The target is a lactococcin 972 family bacteriocin from Spongiactinospora rosea.

Target sequence: MITMAAVLVGVQTGPASAATYPVQLWMDKGSYNVGEYPYYSVTGPPYTPIYWSSTRDGSSTGEEDAYYGHRTDAHGNWTSFGGVWTSSHVGTWSKIAKLNGITATAYFSVC

Starting antibody Fv, with VH and VL each numbered sequentially: VH: QVQLKESGPGLVAPSQSLSITCTVSGFSLTDFDVNWVRQPPGKGLEWLGMIWANGKTFYNSALKSRLSISKDNSKSQVFLKMNSLHTDDTARYYCARSENTTLAYWGQGTTLTVSS VL: DIQMTQSPASLSASVGETVTITCRASGNIRILLAWYQQKQGKSPQLLVYYANRLEDGVPSRFSGSGSGTQYSLKINSLQPEDFGSYYCQHYIGYVATFGGGTKLEIK

Predicted structure:
Amino acid sequence: MITMAAVLVGVQTGPASAATYPVQLWMDKGSYNVGEYPYYSVTGPPYTPIYWSSTRDGSSTGEEDAYYGHRTDAHGNWTSFGGVWTSSHVGTWSKIAKLNGITATAYFSVC
Amino acid sequence: QVQLKESGPGLVAPSQSLSITCTVSGFSLTDFDVNWVRQPPGKGLEWLGMIWANGKTFYNSALKSRLSISKDNSKSQVFLKMNSLHTDDTARYYCARSENTTLAYWGQGTTLTVSS
Amino acid sequence: DIQMTQSPASLSASVGETVTITCRASGNIRILLAWYQQKQGKSPQLLVYYANRLEDGVPSRFSGSGSGTQYSLKINSLQPEDFGSYYCQHYIGYVATFGGGTKLEIK
């Protein structure tokens, strides 16, 4: 049985028409060297707080739905450089942005 | 209505310490970052540092050894402390709320004069 | 550490003229550049962010452009209220830096 039959429950809409602002996260590289700065770009709903999570080598970094005061602008955009990568950051990473409960994930490495 | 207002001592002797308070209204310090910027008379703007919504601080590297930023979320106050003042620290000191990496809301500033 | 070079340091122009102020970064700042206006005796006001996005309430005669290391603020058809100082500002590694400023004076 498929939940797509739930279209008859009336208010099923296509992803594009139901989701006013899909959440996306980009980083400028898939791999960084120590000493480089990451560049993050988020799109999503306008004026929306961004909550951050991350893992390194498969384990939480301690960043779990963290809020730093970051939110999207009137156009649904937020972009910034992050902090410089140090030797303590070496590893395989995931970074997760959450806006209104919807997540986007970026994967990268620091060497 | 977002507002920020700085208050400080006005005049301080060299080698002493500065403490300036930024009182905010219209937003919560748990939701937004606050920055400190100064402007010497007749000169340009110099970013001093900021405190994030979660309390983490970042500083201008040239001044970091003398600066401390803290806040009291319940009183809606952000504090700038600067030690070992020089006459070169004479300036107008602003606090400003950052949003999207930019400073959209500014206080009116408060003047500090460092003089014997 | 990224250095910002803003030019010119001062500029004289007449009402109705078009002027351009430039800001050059010592490294790629990826559109993370803002422009501020400061009128004499007043606090700075944000004009442009992300290189080319106008802050709400800013007249459309202001426009920002640029990418990478080169950025410009253009003011079309100068009005009397446009005279004052202009600053660019970038942000990297949680550290902000202002350009040296441009004083725009009435001719």
């Amino acid at each position: 049985m498929i939940t797509m039959a739930a279209v008859l429950v009336g208010v099923q809409t296509g992803p594009a028409s139901a989701a006013t602002y899909p959440v996306q996260l980009w980083m400028d590289k898939g791999s960084y060297n120590v000493g480089e700065y990451p560049y993050y770009s988020v799109t999503g709903p306008p004026y929306t707080p961004i909550y951050w999570s991350s893992t390194r080598d498969g384990s939480s970094t301690g960043e779990e739905d963290a809020y730093y005061g970051h939110r999207t602008d009137a156009h649904g955009n937020w972009t910034s450089f992050g902090g410089v990568w140090t030797s303590s950051h070496v590893g395989t990473w995931s970074k997760i942005a959450k806006l209104n409960g919807i997540t986007a994930t970026a994967y990268f490495s620091v060497c | 209505q977002v507002q920020l207002k700085e208050s400080g001592p006005g005049l301080v002797a060299p080698s002493q310490s500065l403490s300036i308070t930024c009182t905010v209204s219209g937003f919560s310090l748990t939701d937004f970052d606050v920055n400190w910027v100064r402007q010497p008379p007749g000169k340009g703007l110099e970013w001093l540092g900021m405190i994030w919504a979660n309390g983490k601080t970042f500083y201008n590297s040239a001044l970091k050894s003398r600066l401390s930023i803290s806040k009291d979320n319940s009183k809606s106050q952000v504090f700038l402390k600067m030690n070992s003042l020089h006459t070169d620290d004479t300036a107008r000191y602003y606090c400003a709320r950052s949003e999207n990496t930019t400073l959209a809301y500014w206080g009116q500033g408060t003047t500090l004069t460092v003089s014997s | 550490d990224i250095q910002m070079t803003q030019s010119p340091a001062s500029l004289s122009a007449s009402v109705g003229e078009t002027v351009t102020i430039t800001c050059r970064a010592s490294g790629n700042i990826r559109i993370l550049l803002a422009w501020y206006q400061q009128k004499q005796g007043k606090s700075p006001q944000l004009l442009v962010y992300y290189a080319n996005r106008l802050e709400d309430g800013v007249p459309s005669r202001f426009s920002g452009s640029g990418s990478g290391t080169q950025y410009s603020l253009k003011i079309n058809s100068l009005q009397p209220e446009d005279f004052g100082s202009y600053y660019c500002q970038h942000y990297i590694g949680y550290v902000a830096t202002f350009g040296g400023g441009t004083k725009l004076e009435i001719k």

All structures and binding outcomes here are model predictions, not measurements.

Q: What happens with D to S at VH position 31 and Y to S at VL position 94?

A: The variant is far less likely to bind, by the model. VH D31 makes a backbone hydrogen bond to target Y67, while VL Y94 lies against target G82 and G83 and hydrogen-bonds to the G83 backbone. Serine probably cannot replace that ring, but the variant has no reliable pose and the substitutions cannot be judged separately.

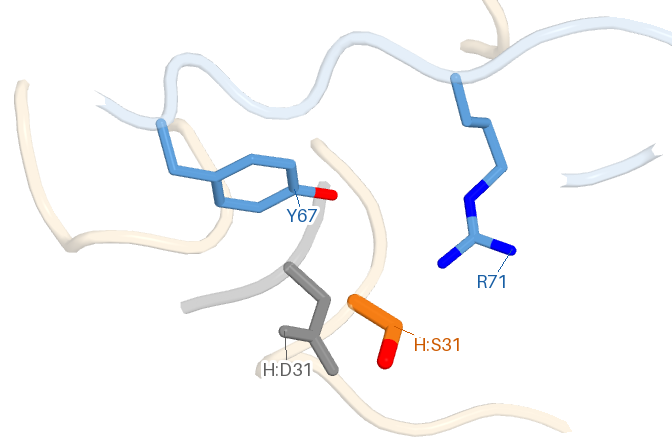
D to S at VH position 31 near target Y67 and R71, with the old side chain gray, the new one orange and target residues blue. Each close-up shows one of several predicted models, with close polar atoms joined by dashes; the text goes by what most predictions agree on, which may be fewer bonds.

Q: How does Y to W at both VL positions 49 and 50 fare?

A: The pair is predicted to weaken binding greatly. VL Y49 hydrogen-bonds to target D73, and VL Y50 rests on target W78 and T79, bonding to the T79 backbone. Tryptophan adds bulk and lacks the hydroxyl, which may explain why no convincing pose emerges.

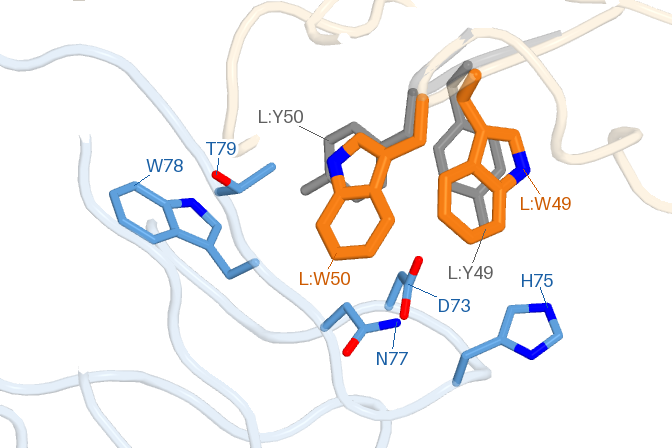
Y to W at VL positions 49 and 50, overlaid on the earlier pose near target D73, W78 and T79.

Q: What about R to F at VL position 53?

A: It is predicted to strengthen binding and becomes the template, the design that further substitutions build on. The arginine only grazes target H75 and N77, whereas phenylalanine packs against H75. A flat ring probably suits the histidine better than a flexible, charged chain.

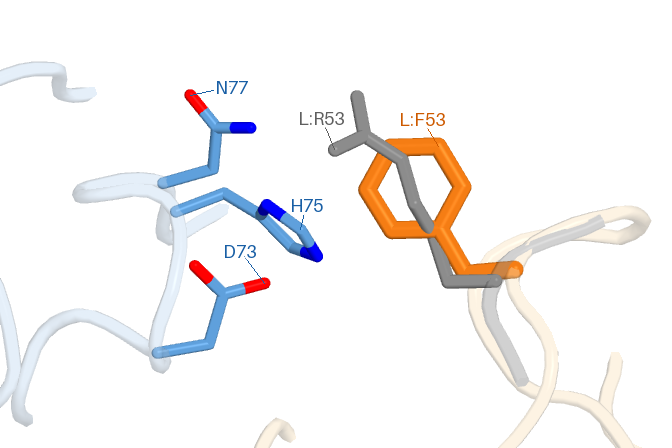
R to F at VL position 53, near target H75 and N77.

Q: What follows from I to W at VL position 92?

A: Predicted binding falls sharply. The isoleucine nestles against target Y37 and F81, and with tryptophan the model finds no dependable pose. The double ring is probably too large for this aromatic patch.

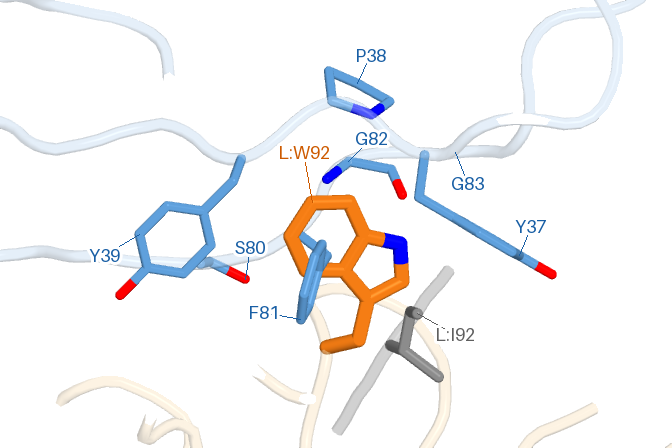
I to W at VL position 92, overlaid on the earlier pose near target Y37 and F81.

Q: What do D to L at VH position 33 and F to Y at VH position 58 do together?

A: They are predicted to boost binding, and both enter the template. The aspartate merely brushes target Y68 and G69; leucine packs on G69, and VH A53 gains contact with target Y68. Neither residue at VH position 58 touches the target steadily. A nonpolar side chain may suit the exposed glycine, though leucine is not tested alone.

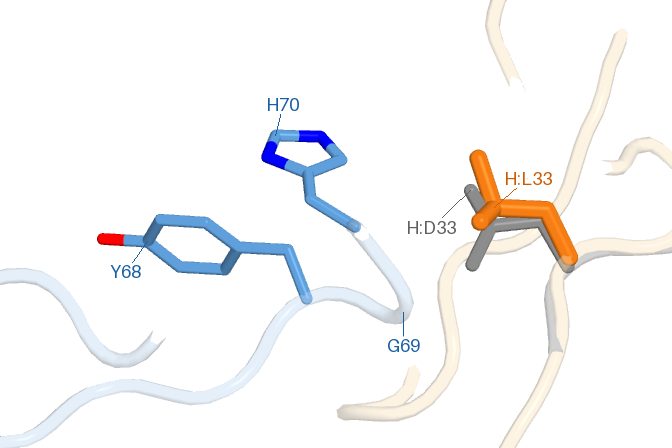
D to L at VH position 33, near target Y68, G69 and H70.

Q: How about I to N at VL position 92 with G to V at VL position 93?

A: The pair is predicted to be harmless but no improvement, so the template stays. Asparagine gives up the packing on target Y37 and F81. Valine trades glycine's backbone bond with target G82 for one to S80 and packs on target H70 and W78, while VH T101 loses its S80 contact. Gains and losses may cancel.

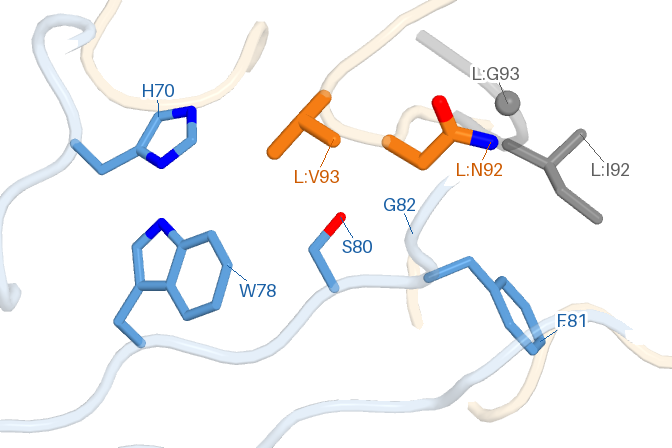
I to N at VL position 92 and G to V at 93, with the old binder overlaid on the new pose near target H70, W78 and F81.

Q: What results from L to D at VH position 33 with G to E at VL position 93?

A: By the model, this variant is much less likely to bind, and its pose is uncertain. In the template, VH L33 covers target G69 and VL G93 bonds to the backbone of target G82. Earlier designs dock with VH D33, so suspicion falls on the glutamate, whose charge may be costly to bury.

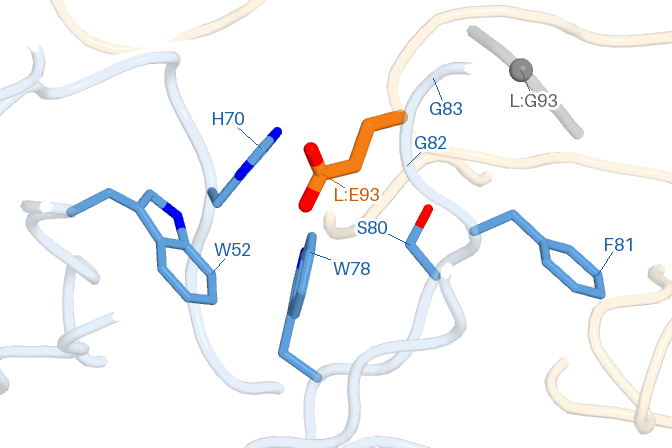
G to E at VL position 93, overlaid on the earlier pose near target H70, W78 and G82.

Q: And G to P at VL position 93?

A: Proline is predicted to be very harmful. It packs on target H70, W78 and S80, and VL Y94 gains a bond to the target G82 backbone, but glycine's bond there disappears. Also lost are VH N54 against target Y68, VH T101 against target S80, and the VL Y49 hydrogen bond to target D73. Proline's rigid backbone may shift the whole fit.

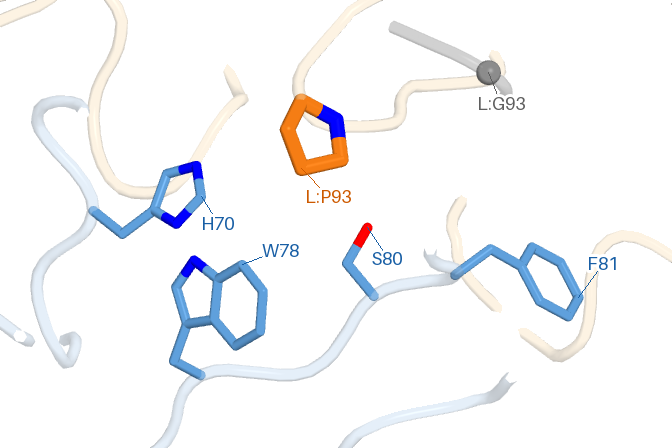
G to P at VL position 93, with the old binder overlaid on the new pose near target H70, W78 and S80.

Q: What does T to S at VH position 101 do?

A: The variant is predicted to bind more weakly. Threonine packs on target S80, whereas serine makes no lasting contact, perhaps because it is too small. VL I92 also leaves target Y37, and new bonds from VL G93 and Y94 to target S80 and G82 apparently do not compensate.

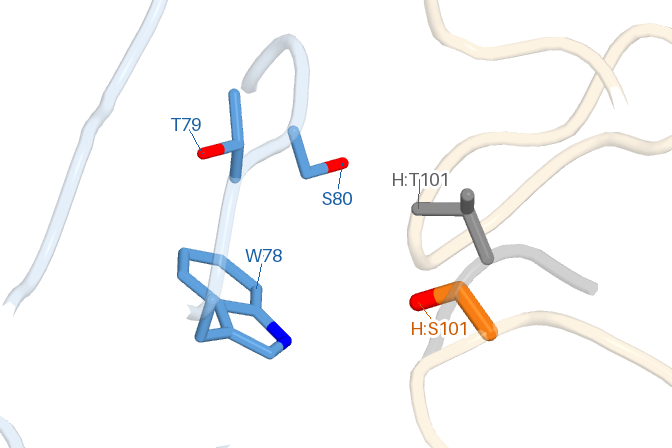
T to S at VH position 101, near target T79 and S80.

Q: What is the effect of Y to Q at VL position 50?

A: It is predicted to diminish binding. Tyrosine both packs on target T79 and bonds to its backbone; glutamine offers only a hydrogen bond to T79. VH N100 gains contact with target W78, but VL Y49 loses its bond to target D73. The ring's packing seems to matter.

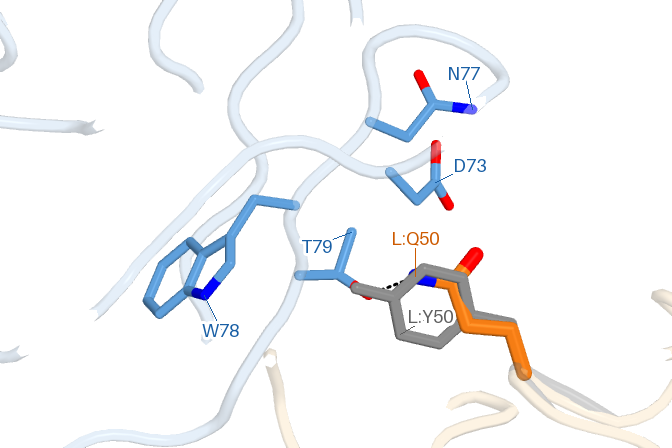
Y to Q at VL position 50, near target D73, W78 and T79.

Q: How does Y to E at VL position 91 turn out?

A: This variant is predicted to bind more tightly and becomes the template. Both residues only skim target S80 and F81, and VL Y94 loses its bond to the target G83 backbone. The contacts do not explain the gain.

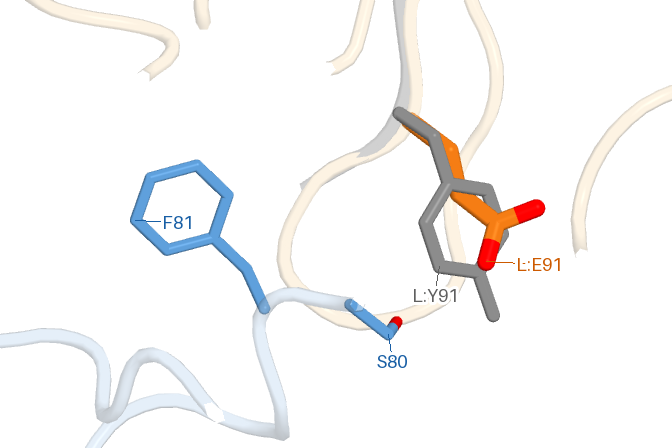
Y to E at VL position 91, near target S80 and F81.

Q: What comes of L to F at VL position 32?

A: The model makes it less likely to bind. Both side chains pack on target Y39, T79, S80 and F81, so the ring reaches nothing new and may crowd a space that leucine already fills.

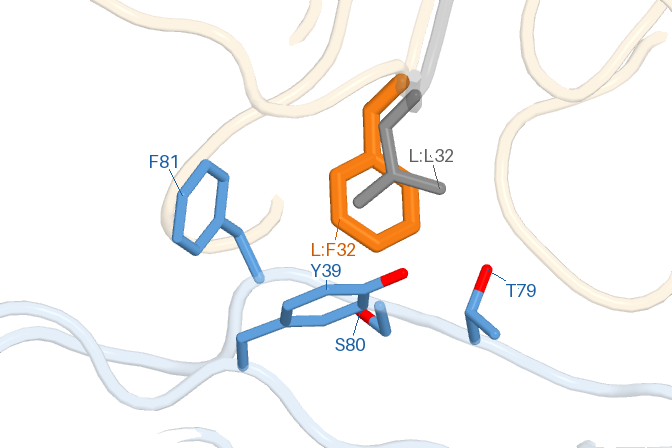
L to F at VL position 32, near target Y39, T79, S80 and F81.

Q: What about T to N at VH position 101?

A: Predicted binding is essentially unchanged, and the template is kept. Threonine by now touches target T79 and S80 only lightly, while asparagine hydrogen-bonds to the T79 backbone. Unlike serine, it seems long enough to stay engaged.

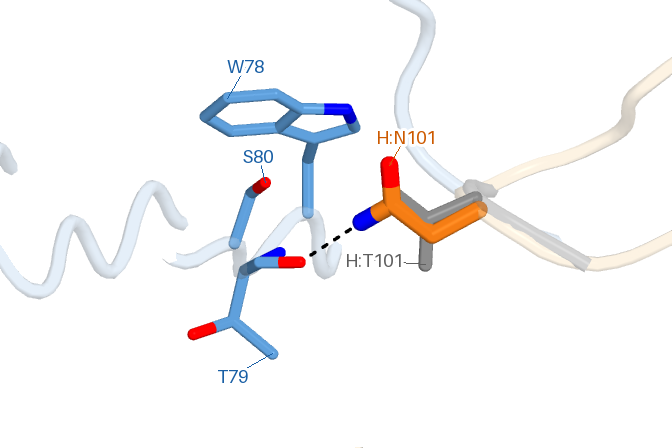
T to N at VH position 101, near target T79 and S80.

Q: How does I to L at VL position 31 compare?

A: It is predicted to be harmless, with no gain, and is not adopted. Isoleucine grazes target Y39, and leucine has no steady contact. VL Y50 swaps its bond to the target T79 backbone for one to Y39, and VL R30 stops packing on target D28. Position 31 itself appears peripheral.

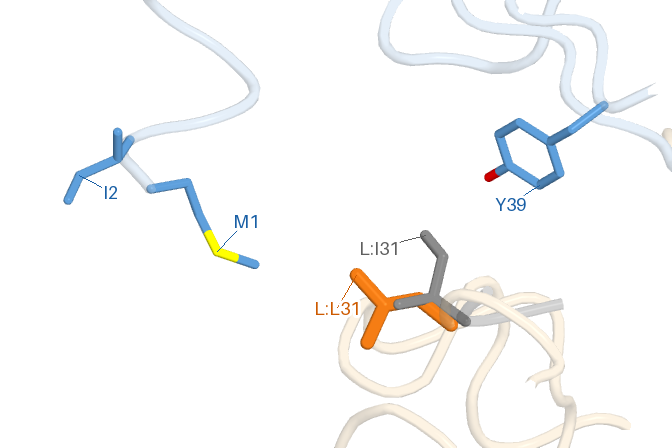
I to L at VL position 31, near target Y39.

Q: What happens with T to V at VH position 30 and L to Y at VL position 32?

A: Together they are predicted to weaken binding severely. Either residue at VH position 30 hardly reaches target Y67. The tyrosine keeps target T79, S80 and F81 but loses Y39, although VL G93 gains a backbone bond with F81. The phenylalanine result suggests the ring is at fault, but valine may contribute.

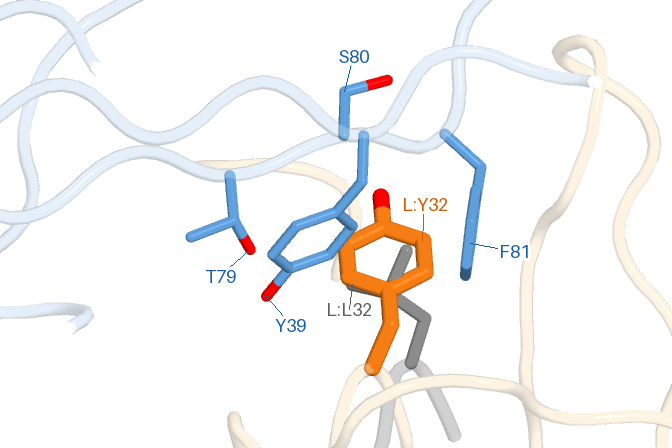
L to Y at VL position 32, near target Y39, T79, S80 and F81.

The best design carries VH L33 and Y58 with VL F53 and E91. It has a confidently modelled interface and is predicted to bind far more tightly than the start.

Final sequence: VH: QVQLKESGPGLVAPSQSLSITCTVSGFSLTDFLVNWVRQPPGKGLEWLGMIWANGKTYYNSALKSRLSISKDNSKSQVFLKMNSLHTDDTARYYCARSENTTLAYWGQGTTLTVSS VL: DIQMTQSPASLSASVGETVTITCRASGNIRILLAWYQQKQGKSPQLLVYYANFLEDGVPSRFSGSGSGTQYSLKINSLQPEDFGSYYCQHEIGYVATFGGGTKLEIK

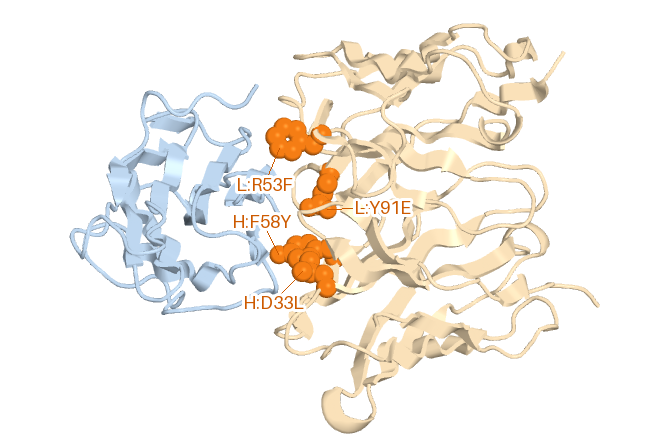
The final complex, with the target pale blue, the binder pale orange and side chains that differ from the start as orange spheres.

The predictions favor a binder that covers two stretches of this target. Along target Y67 to R71, they favor a backbone bond from VH D31 and packing by VH F32, L33, W52, A53 and N54. Around target T79 to G83 and nearby Y37 and Y39, they favor medium aliphatic side chains at VL positions 32 and 92, tyrosines at 50 and 94, and glycine at 93, though N92 with V93 is tolerated.

At the edges, VL R30 forms a salt bridge with target D28, VL Y49 meets target D73, and phenylalanine at VL position 53 suits target H75. Glutamate is favored at VL position 91 for no evident reason, and VH position 101 accepts threonine or asparagine.

The predictions disfavor aromatic rings at VL position 32, tryptophan at VL 92, proline and probably glutamate at VL 93, glutamine at VL 50, paired tryptophans at VL 49 and 50, and serine at VH 101.